Mutating a minibinder against a bacterial DUF488 protein

How do you grip a surface that is both greasy and positively charged? This site on a bacterial DUF488 domain-containing protein sets aromatic side chains among arginines and lysines, so a binder has to cover the rings without stranding the charges. Ours is a 72-residue minibinder that meets it with two helices and the loop between them.

The target sequence is MQPGKRKIYTLGTSTRTFEEFISLLKSFGIDLIIDVRRFPTSRFEWFKKENLETLLSGESIQYLYMGKEFGGYRSGGYEAYTQSEEFQKALAALKEVSTGRNGAIVCAERFPWKCHRLSIARELEKLKFDVIHIIDEKRTWRPKRRK

The starting binder is QEESEAEQLFILEDMEDFFEDMRRGGGGSREERREMARETIRHVREKMEATENEEMRERFRRLIELYRRDFL

This is the structural model for those sequences.
């Protein structure tokens, strides 16, 4: 593990089929999914928490639900929540569980700015993570500067 | 719950960076990039309409113009 330069991906479930989703994960070598949806459900059966966890296990991809710690819909706004002791402890736990793994933070939206994962990403950058946003198979986005 | 002005600004800066990333190329066919630009314009407009800060609204408006110029 390289100190000071840890990599982590972000990804949205979006409207992908499971085959599209798993193909995308494997193309980036992702072996850990950190689900940050406050309500880990979907109109697509394969993205419901229980089903997703089972399906990913069959593909040797670990699933961790951290929606209680990182989920959206926070009183006072999500940005204020990121400054709380609760959030910061969760962030340290996320750093620990992602150690030695190729992890991806997952929520529903295709684009990070539509989802609280953008705020999580910004906090991870402060911890020297190299955060890579997967938009689709042909486009990733690695913000050049965040302050 | 509404985004604070600070949240609006870092989202704006990220959207501006995303535009520059798209301009550098990649991301599929011309049609796929055009479609992505259209979707992104919708998101930028939503943020612009929610922003009361006039300087930020002008930057969002400019970003829409750039997408239209370079991808549509």
């Amino acid at each position: 593990m390289q100190p000071g330069k840890r990599k982590i991906y972000t990804l949205g479930t979006s409207t992908r089929t499971f085959e599209e989703f798993i193909s995308l994960l494997k193309s980036f070598g992702i072996d850990l999914i950190i689900d940050v949806r406050r309500f880990p459900t979907s109109r697509f059966e394969w993205f419901k928490k229980e089903n997703l966890e089972t399906l990913l296990s069959g593909e040797s991809i670990q699933y961790l639900y951290m929606g209680k710690e990182f989920g959206g819909y926070r009183s006072g706004g999500y940005e204020a929540y990121t400054q709380s002791e609760e959030f910061q402890k969760a962030l340290a736990a996320l750093k620990e569980v992602s150690t030695g793994r190729n992890g991806a933070i997952v929520c529903a939206e295709r684009f990070p700015w539509k989802c609280h994962r953008l705020s999580i990403a910004r906090e991870l950058e402060k911890l020297k993570f190299d955060v890579i946003h997967i938009i689709d198979e042909k486009r990733t986005w690695r913000p050049k500067r965040r302050k | 719950q509404e985004e604070s002005e600070a949240e609006q600004l870092f989202i704006l800066e990220d959207m501006e960076d995303f535009f520059e990333d798209m301009r550098r190329g990649g991301g599929g066919s011309r049609e796929e990039r055009r479609e992505m630009a259209r979707e992104t314009i919708r998101h930028v407009r939503e943020k612009m309409e929610a922003t009361e800060n006039e300087e930020m609204r002008e930057r969002f408006r400019r970003l829409i113009e750039l997408y239209r110029r370079d991808f549509l």

Every structure here, and every verdict on whether binding rises, falls or holds, comes from computation rather than measurement. Each mutant is made from the best design so far, the parent, and compared with it. Mutated positions are always the binder's.

1. Do Gly26→Ser and Glu39→Asp improve recognition of the target? No, predicted recognition is far worse, and the model finds no reliable complex. In the parent, the backbone of loop residue Gly26 hydrogen-bonds to target Arg139, while Glu39 forms a salt bridge with target Arg110 and rests against target Phe111. Serine may restrict the loop, and the shorter aspartate may not reach the arginine. Either could be responsible.

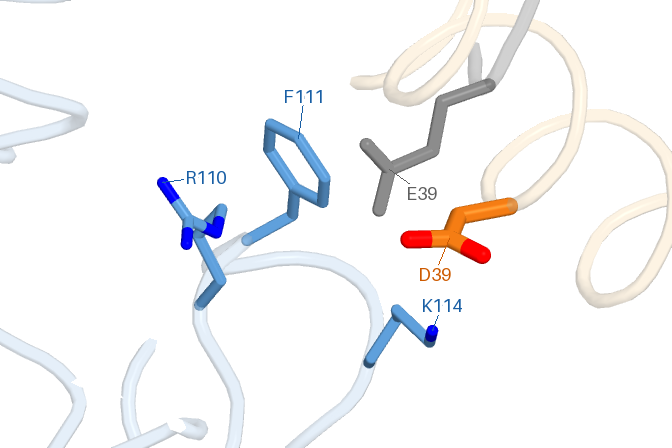
Glu39→Asp beside target Arg110, Phe111 and Lys114, with the old side chain gray, the new one orange and target residues blue. The close-ups each come from a single predicted structure, whose polar contacts are dashed; only those that persist from model to model count as bonds in the text.

2. Would you expect Gln1→Asn with Gly26→Asn to strengthen, weaken or preserve binding? It weakens it greatly, by this estimate, leaving no dependable placement. Gln1 only grazes target Arg74 and Gly77, so suspicion falls on Gly26 again. Glycine allows backbone angles that other residues find costly, and this loop may need them.

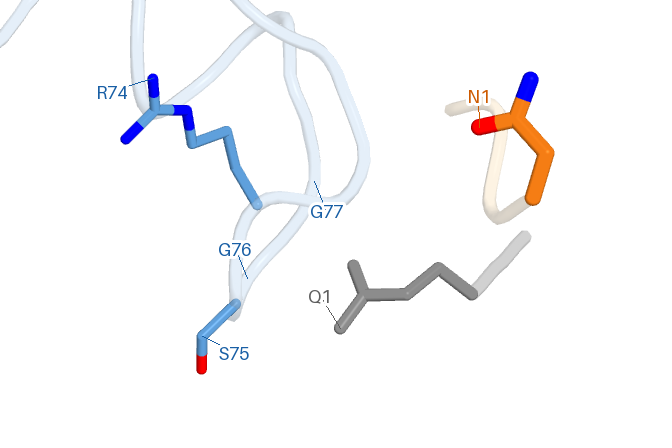
Gln1→Asn overlaid on the parent's pose, near target Arg74, Ser75, Gly76 and Gly77.

3. Is Met36→Ile with His43→Asp worth synthesizing, going by predicted affinity? Likely yes: predicted binding improves, and this mutant becomes the parent. Met36 lay against target Arg139, whereas Ile36 meets target Phe111. Asp43 gives up histidine's contact with that ring, but still touches target Trp113 and Lys114, keeps the hydrogen bond to the tryptophan and adds a salt bridge to the lysine. Elsewhere, binder Glu35 pairs with target Arg110, binder Glu32 loses target Lys138, and binder Phe18 leaves target Phe111. Both mutations make chemical sense, but we cannot divide the credit.

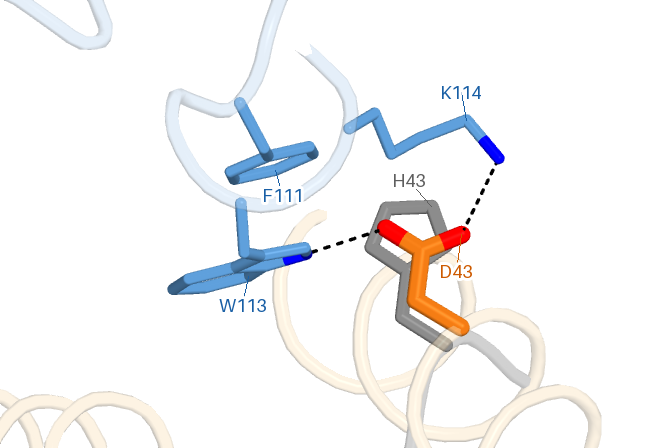
His43→Asp beside target Phe111, Trp113 and Lys114.

4. Do Phe10→Asp and Phe18→Val confer better recognition? No, it is predicted to deteriorate sharply, with no convincing bound arrangement. Phe10 lay against target Leu118 and Arg122, and Phe18 sat among target Trp113, Ile135, Arg139 and Trp141. Replacing one ring with a charge and the other with a small branched side chain probably sacrifices much of the buried nonpolar surface.

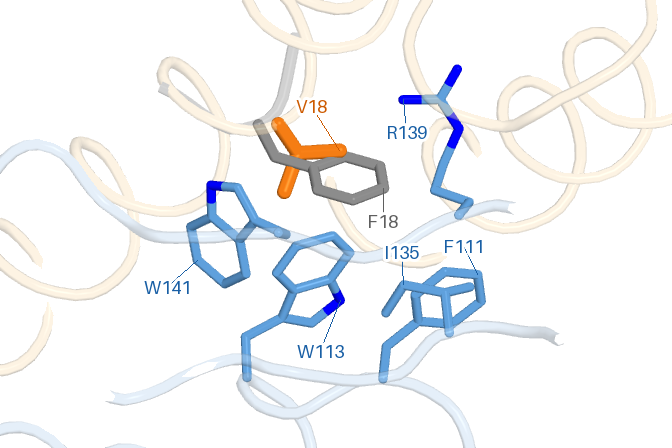
Phe18→Val overlaid on the parent's pose, among target Phe111, Trp113, Ile135, Arg139 and Trp141.

5. What is your estimate for Phe18→Asp with Lys47→Met? Binding is computed to be much weaker, and the binder finds no clear seat. Lys47 only brushed target Trp113, so Phe18 is the likelier culprit. An acid might seem attractive near target Arg139, but burying it among hydrophobic side chains means stripping away its water.

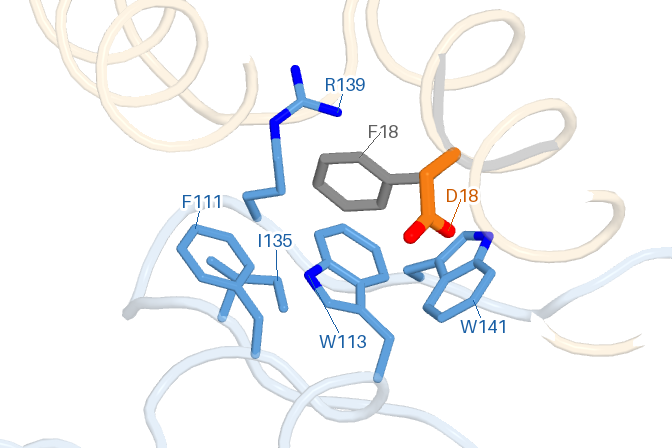
Phe18→Asp overlaid on the parent's pose, among target Phe111, Trp113, Ile135, Arg139 and Trp141.

6. Should we make Glu7→Pro with Gly26→Tyr? No, it is predicted to bind far worse; the model cannot place it with any certainty. Glu7 touched target Glu79 and hydrogen-bonded to its backbone, despite their like charges. Proline cannot offer that side-chain bond and may distort the first helix, while tyrosine crowds a loop position whose backbone bonded to target Arg139.

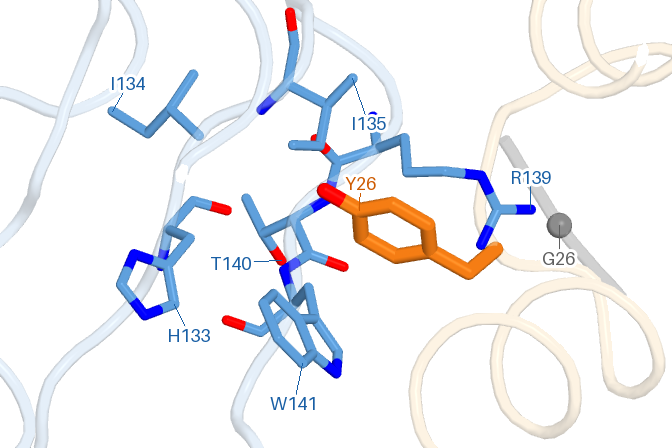
Gly26→Tyr overlaid on the parent's pose, near target Ile135, Arg139, Thr140 and Trp141.

7. Does recognition improve with Met15→Ser and Arg33→Asn? No, the prediction is far worse, and no trustworthy complex emerges. Met15 lay against target Trp113, while Arg33 scarcely reached target Arg139. Small, polar serine plausibly leaves the tryptophan uncovered, though losing Arg33 could also affect the binder's own fold.

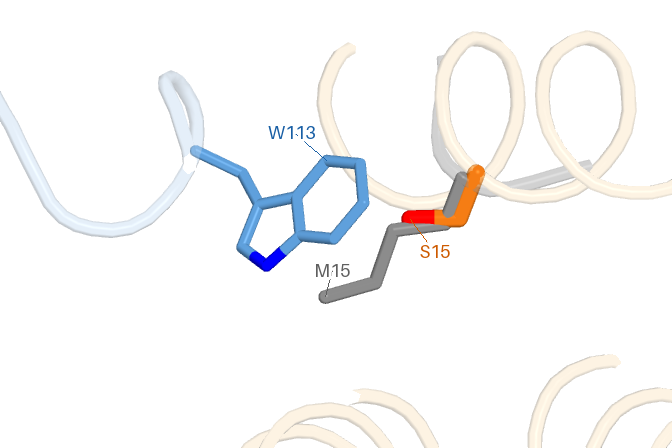
Met15→Ser overlaid on the parent's pose, beside target Trp113.

8. Are Met15→Leu and Gly27→Val expected to strengthen, weaken or preserve binding? They weaken it, by this estimate, though the binder stays docked. Leucine keeps methionine's contact with target Trp113. Val27 leans against target Lys138 and Arg139, exchanging glycine's backbone hydrogen bond to the lysine for one to the arginine, and binder Gly26 loses its own bond to that arginine. The altered loop may be the cost, or leucine may fit the ring less well.

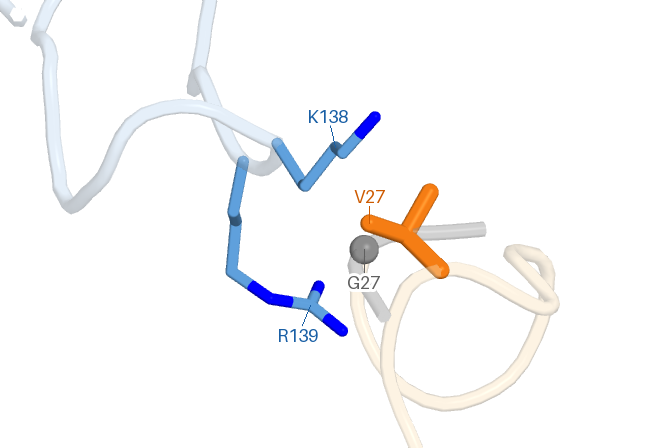
Gly27→Val beside target Lys138 and Arg139.

9. Is Phe10→Tyr with Met22→Glu worth making? Probably not; predicted binding looks about the same, so the parent stays. Tyr10 keeps the ring's contacts with target Leu118 and Arg122 and adds hydrogen bonds to target Glu79 and Ser119. Glu22 lies along target Arg139 as methionine did, now with a salt bridge. Meanwhile, binder Asp14 leaves target Leu118, and binder Gly26 loses its hydrogen bond. New polar contacts may do little more than repay the water they displace.

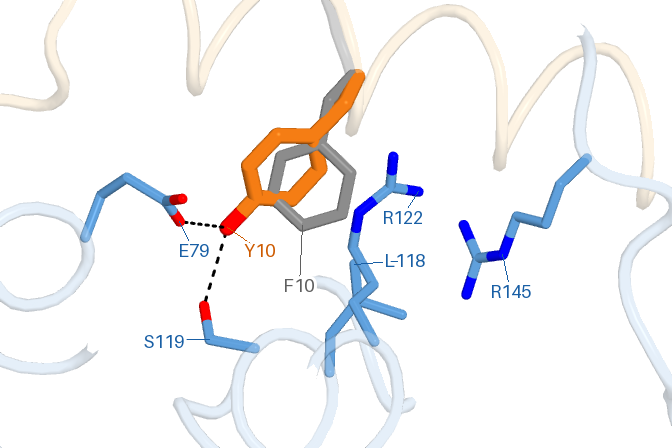
Phe10→Tyr among target Glu79, Leu118, Ser119, Arg122 and Arg145.

10. Do Asp21→Ser and Thr40→Val improve recognition? Yes, predicted recognition improves, and both mutations pass into the new parent. Asp21 had a salt bridge with target Arg139 and touched target Trp141; serine hardly reaches either. Valine replaces threonine's hydroxyl with a methyl, keeping target Trp113 and adding target Phe111. Binder Phe18 also regains that phenylalanine. The backbone bond to target Arg139 shifts from binder Gly26 to Gly27, binder Arg33 comes close to that like charge, and binder Asp14 leaves target Leu118. Better coverage of the rings may outweigh the lost salt bridge, although neither mutation is tested alone.

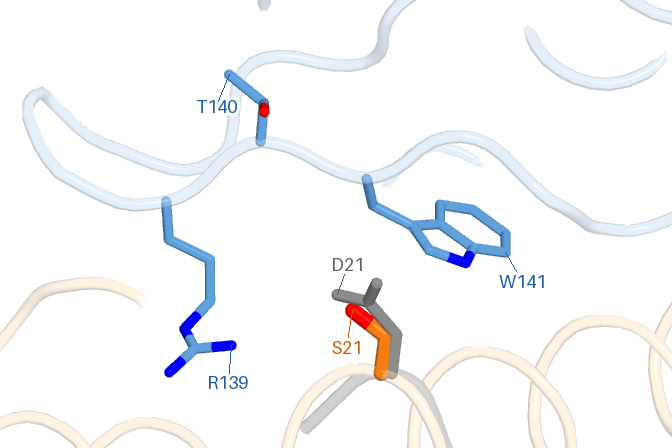
Asp21→Ser beside target Arg139, Thr140 and Trp141.

11. Which way would you expect Ser4→Thr and Arg42→Ser to move binding? They roughly preserve it, by this estimate, and we keep the parent. Neither position holds a lasting contact with the target before or after. Binder Arg24 is no longer close to the like charge of target Lys144, with no evident benefit.

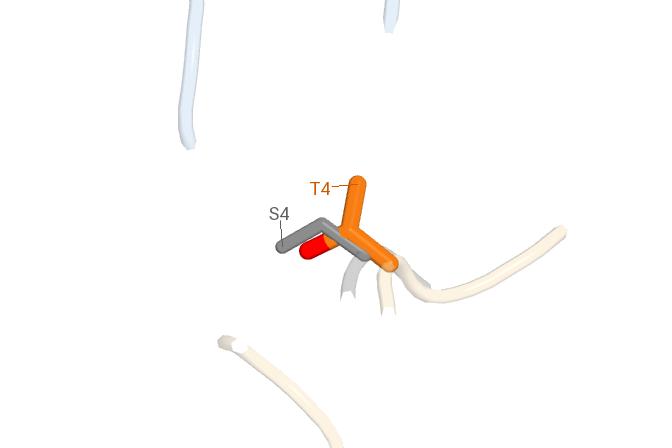
Ser4→Thr, with no target residue near enough to be drawn.

12. Would Phe18→Tyr with Met22→Phe repay synthesis? No, it is expected to bind far worse, and it is modelled in a different pose. Phe18 nestled among target Phe111, Trp113, Ile135 and Trp141, with Met22 against target Arg139. Now both new rings touch target Phe39, and Tyr18 also meets target Tyr73 and hydrogen-bonds to the backbone of target Gly72 and Tyr73. The original pocket may have no room for a hydroxyl, or the ring at 22 may be too bulky.

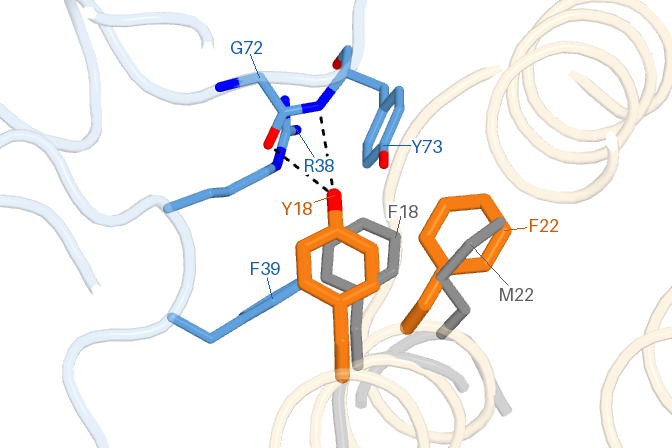
Phe18→Tyr and Met22→Phe near target Arg38, Phe39, Gly72 and Tyr73, with the parent overlaid on the mutant's pose.

13. Do Met15→Tyr and Asp17→Glu help the binder recognize its target? No, computed recognition falls steeply, and the docking becomes uncertain. Asp17 hydrogen-bonded to target Trp141 and the backbone of target Lys144, while touching that lysine and target Pro143. An extra methylene could spoil this geometry, and a rigid tyrosine may not settle against target Trp113 as methionine does.

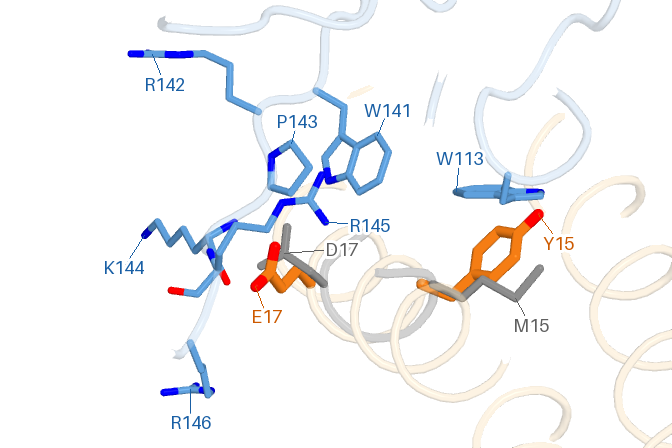
Met15→Tyr and Asp17→Glu overlaid on the parent's pose, with target Trp113, Trp141, Pro143 and Lys144 among the residues drawn.

14. What would you estimate for Gly25→Asp with Glu35→Asp? Predicted binding is about preserved, and neither mutation is carried forward. Asp25 keeps glycine's backbone hydrogen bond to target Arg139. The shortened Asp35 loses its salt bridge with target Arg110, and binder Gly27 loses its backbone bond to target Lys138. Those contacts appear dispensable here, perhaps because binder Glu39 also pairs with that arginine.

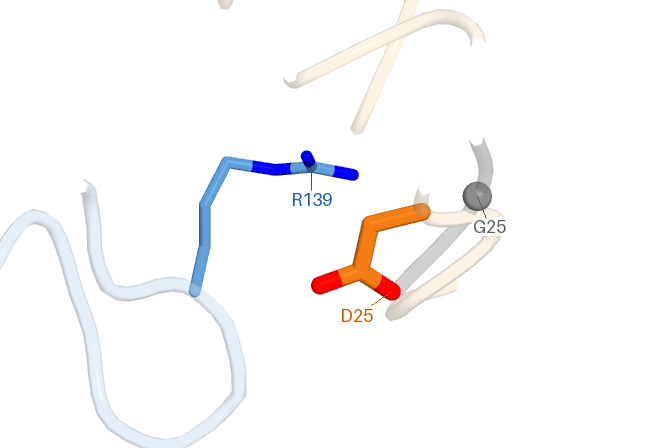
Gly25→Asp beside target Arg139.

15. Does predicted affinity make Gly25→Glu with Asp43→Tyr a good candidate for synthesis? No, it is predicted to bind worse. Glu25 loses the backbone bond to target Arg139 and only skims that residue and target Thr140. Tyr43 still touches target Trp113, but forfeits both the hydrogen bond to it and the salt bridge with target Lys114. Binder Phe18 slips from target Phe111 and Ile135 toward Arg139, and binder Phe10 leaves target Leu118. A new salt bridge from binder Asp14 to target Arg122 apparently cannot compensate.

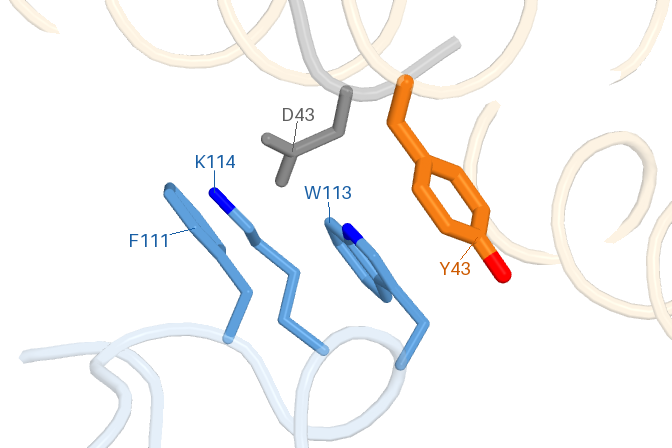
Asp43→Tyr beside target Phe111, Trp113 and Lys114.

16. Do Met15→Gln and Glu39→Lys confer improved recognition? No, it is predicted to be much poorer, without a well-defined complex. Glutamine resembles methionine in length but presents a polar amide to target Trp113. Lysine puts a positive charge where Glu39 paired with target Arg110 and lay against target Phe111. Either change could be enough.

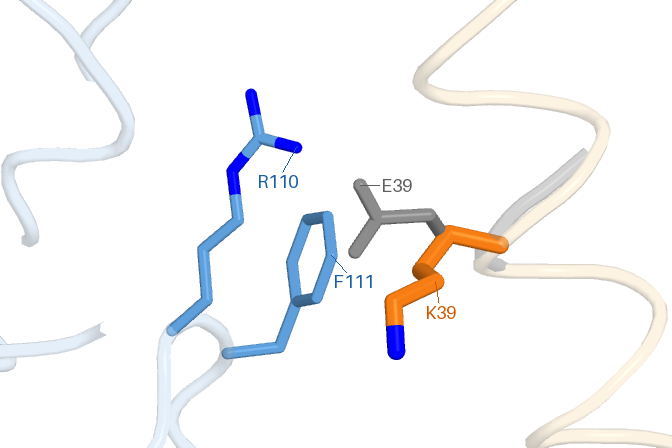
Glu39→Lys overlaid on the parent's pose, beside target Arg110 and Phe111.

17. Do Glu39→Asp and Lys47→Trp strengthen, weaken or preserve predicted binding? They weaken it severely, by this estimate, and no credible docking remains. Lys47 had only glancing contact with target Trp113, though a bulky tryptophan could clash there. Aspartate at 39 has now fared badly alongside two different mutations, suggesting that charge is not enough without glutamate's reach to target Arg110 and Phe111.

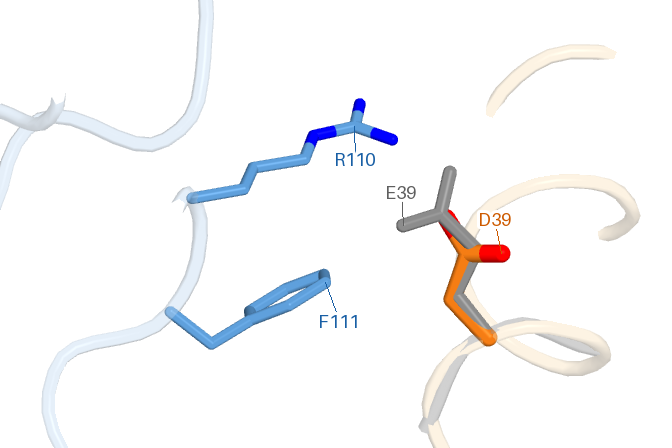
Glu39→Asp overlaid on the parent's pose, beside target Arg110 and Phe111.

The best design overall is mutant 10, which carries Asp21→Ser, Met36→Ile, Thr40→Val and His43→Asp. It is predicted to bind far better than the starting design, with a confidently modelled interface.

Its sequence is QEESEAEQLFILEDMEDFFESMRRGGGGSREERREIAREVIRDVREKMEATENEEMRERFRRLIELYRRDFL

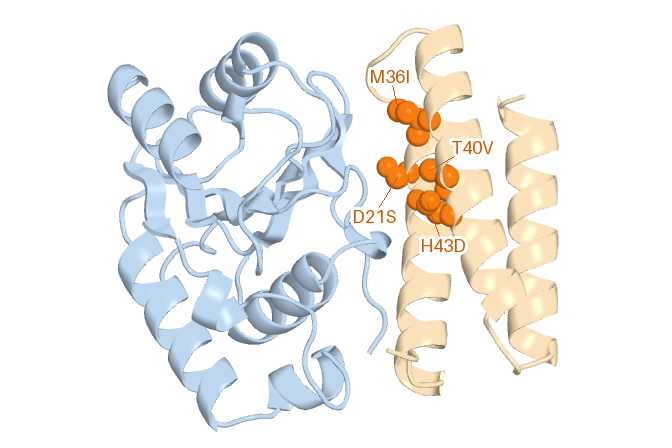
The whole final complex, with the target pale blue, the binder pale orange and side chains that differ from the start as orange spheres.

So what does this target want? Since the mutations come in pairs, the answer is an inference. The predictions favor nonpolar cover for the target's Phe111, Trp113, Ile135 and Trp141, supplied by the binder's Phe18, Met15, Ile36 and Val40. They also favor a ring at binder position 10, phenylalanine or tyrosine, against target Leu118 and Arg122.

Around that core, they favor acids of the appropriate length: binder Glu39 for target Arg110, binder Asp43 for target Trp113 and Lys114, and binder Asp17 for target Trp141 and the backbone of Lys144. Binder Glu46 also pairs with that Lys114, though it is never varied. The loop fares best with glycines at 26 and 27 and its backbone near target Lys138 and Arg139, while position 25 tolerates aspartate.

The predictions argue against shrinking Phe18 or making it polar, putting polar or bulky residues at 15, shortening Glu39 or reversing its charge, and adding a side chain at 26. Nor do they reward salt bridges for their own sake: those from binder positions 21, 22 and 35 appear optional, and the best design gives one up while covering the target's aromatic rings more closely.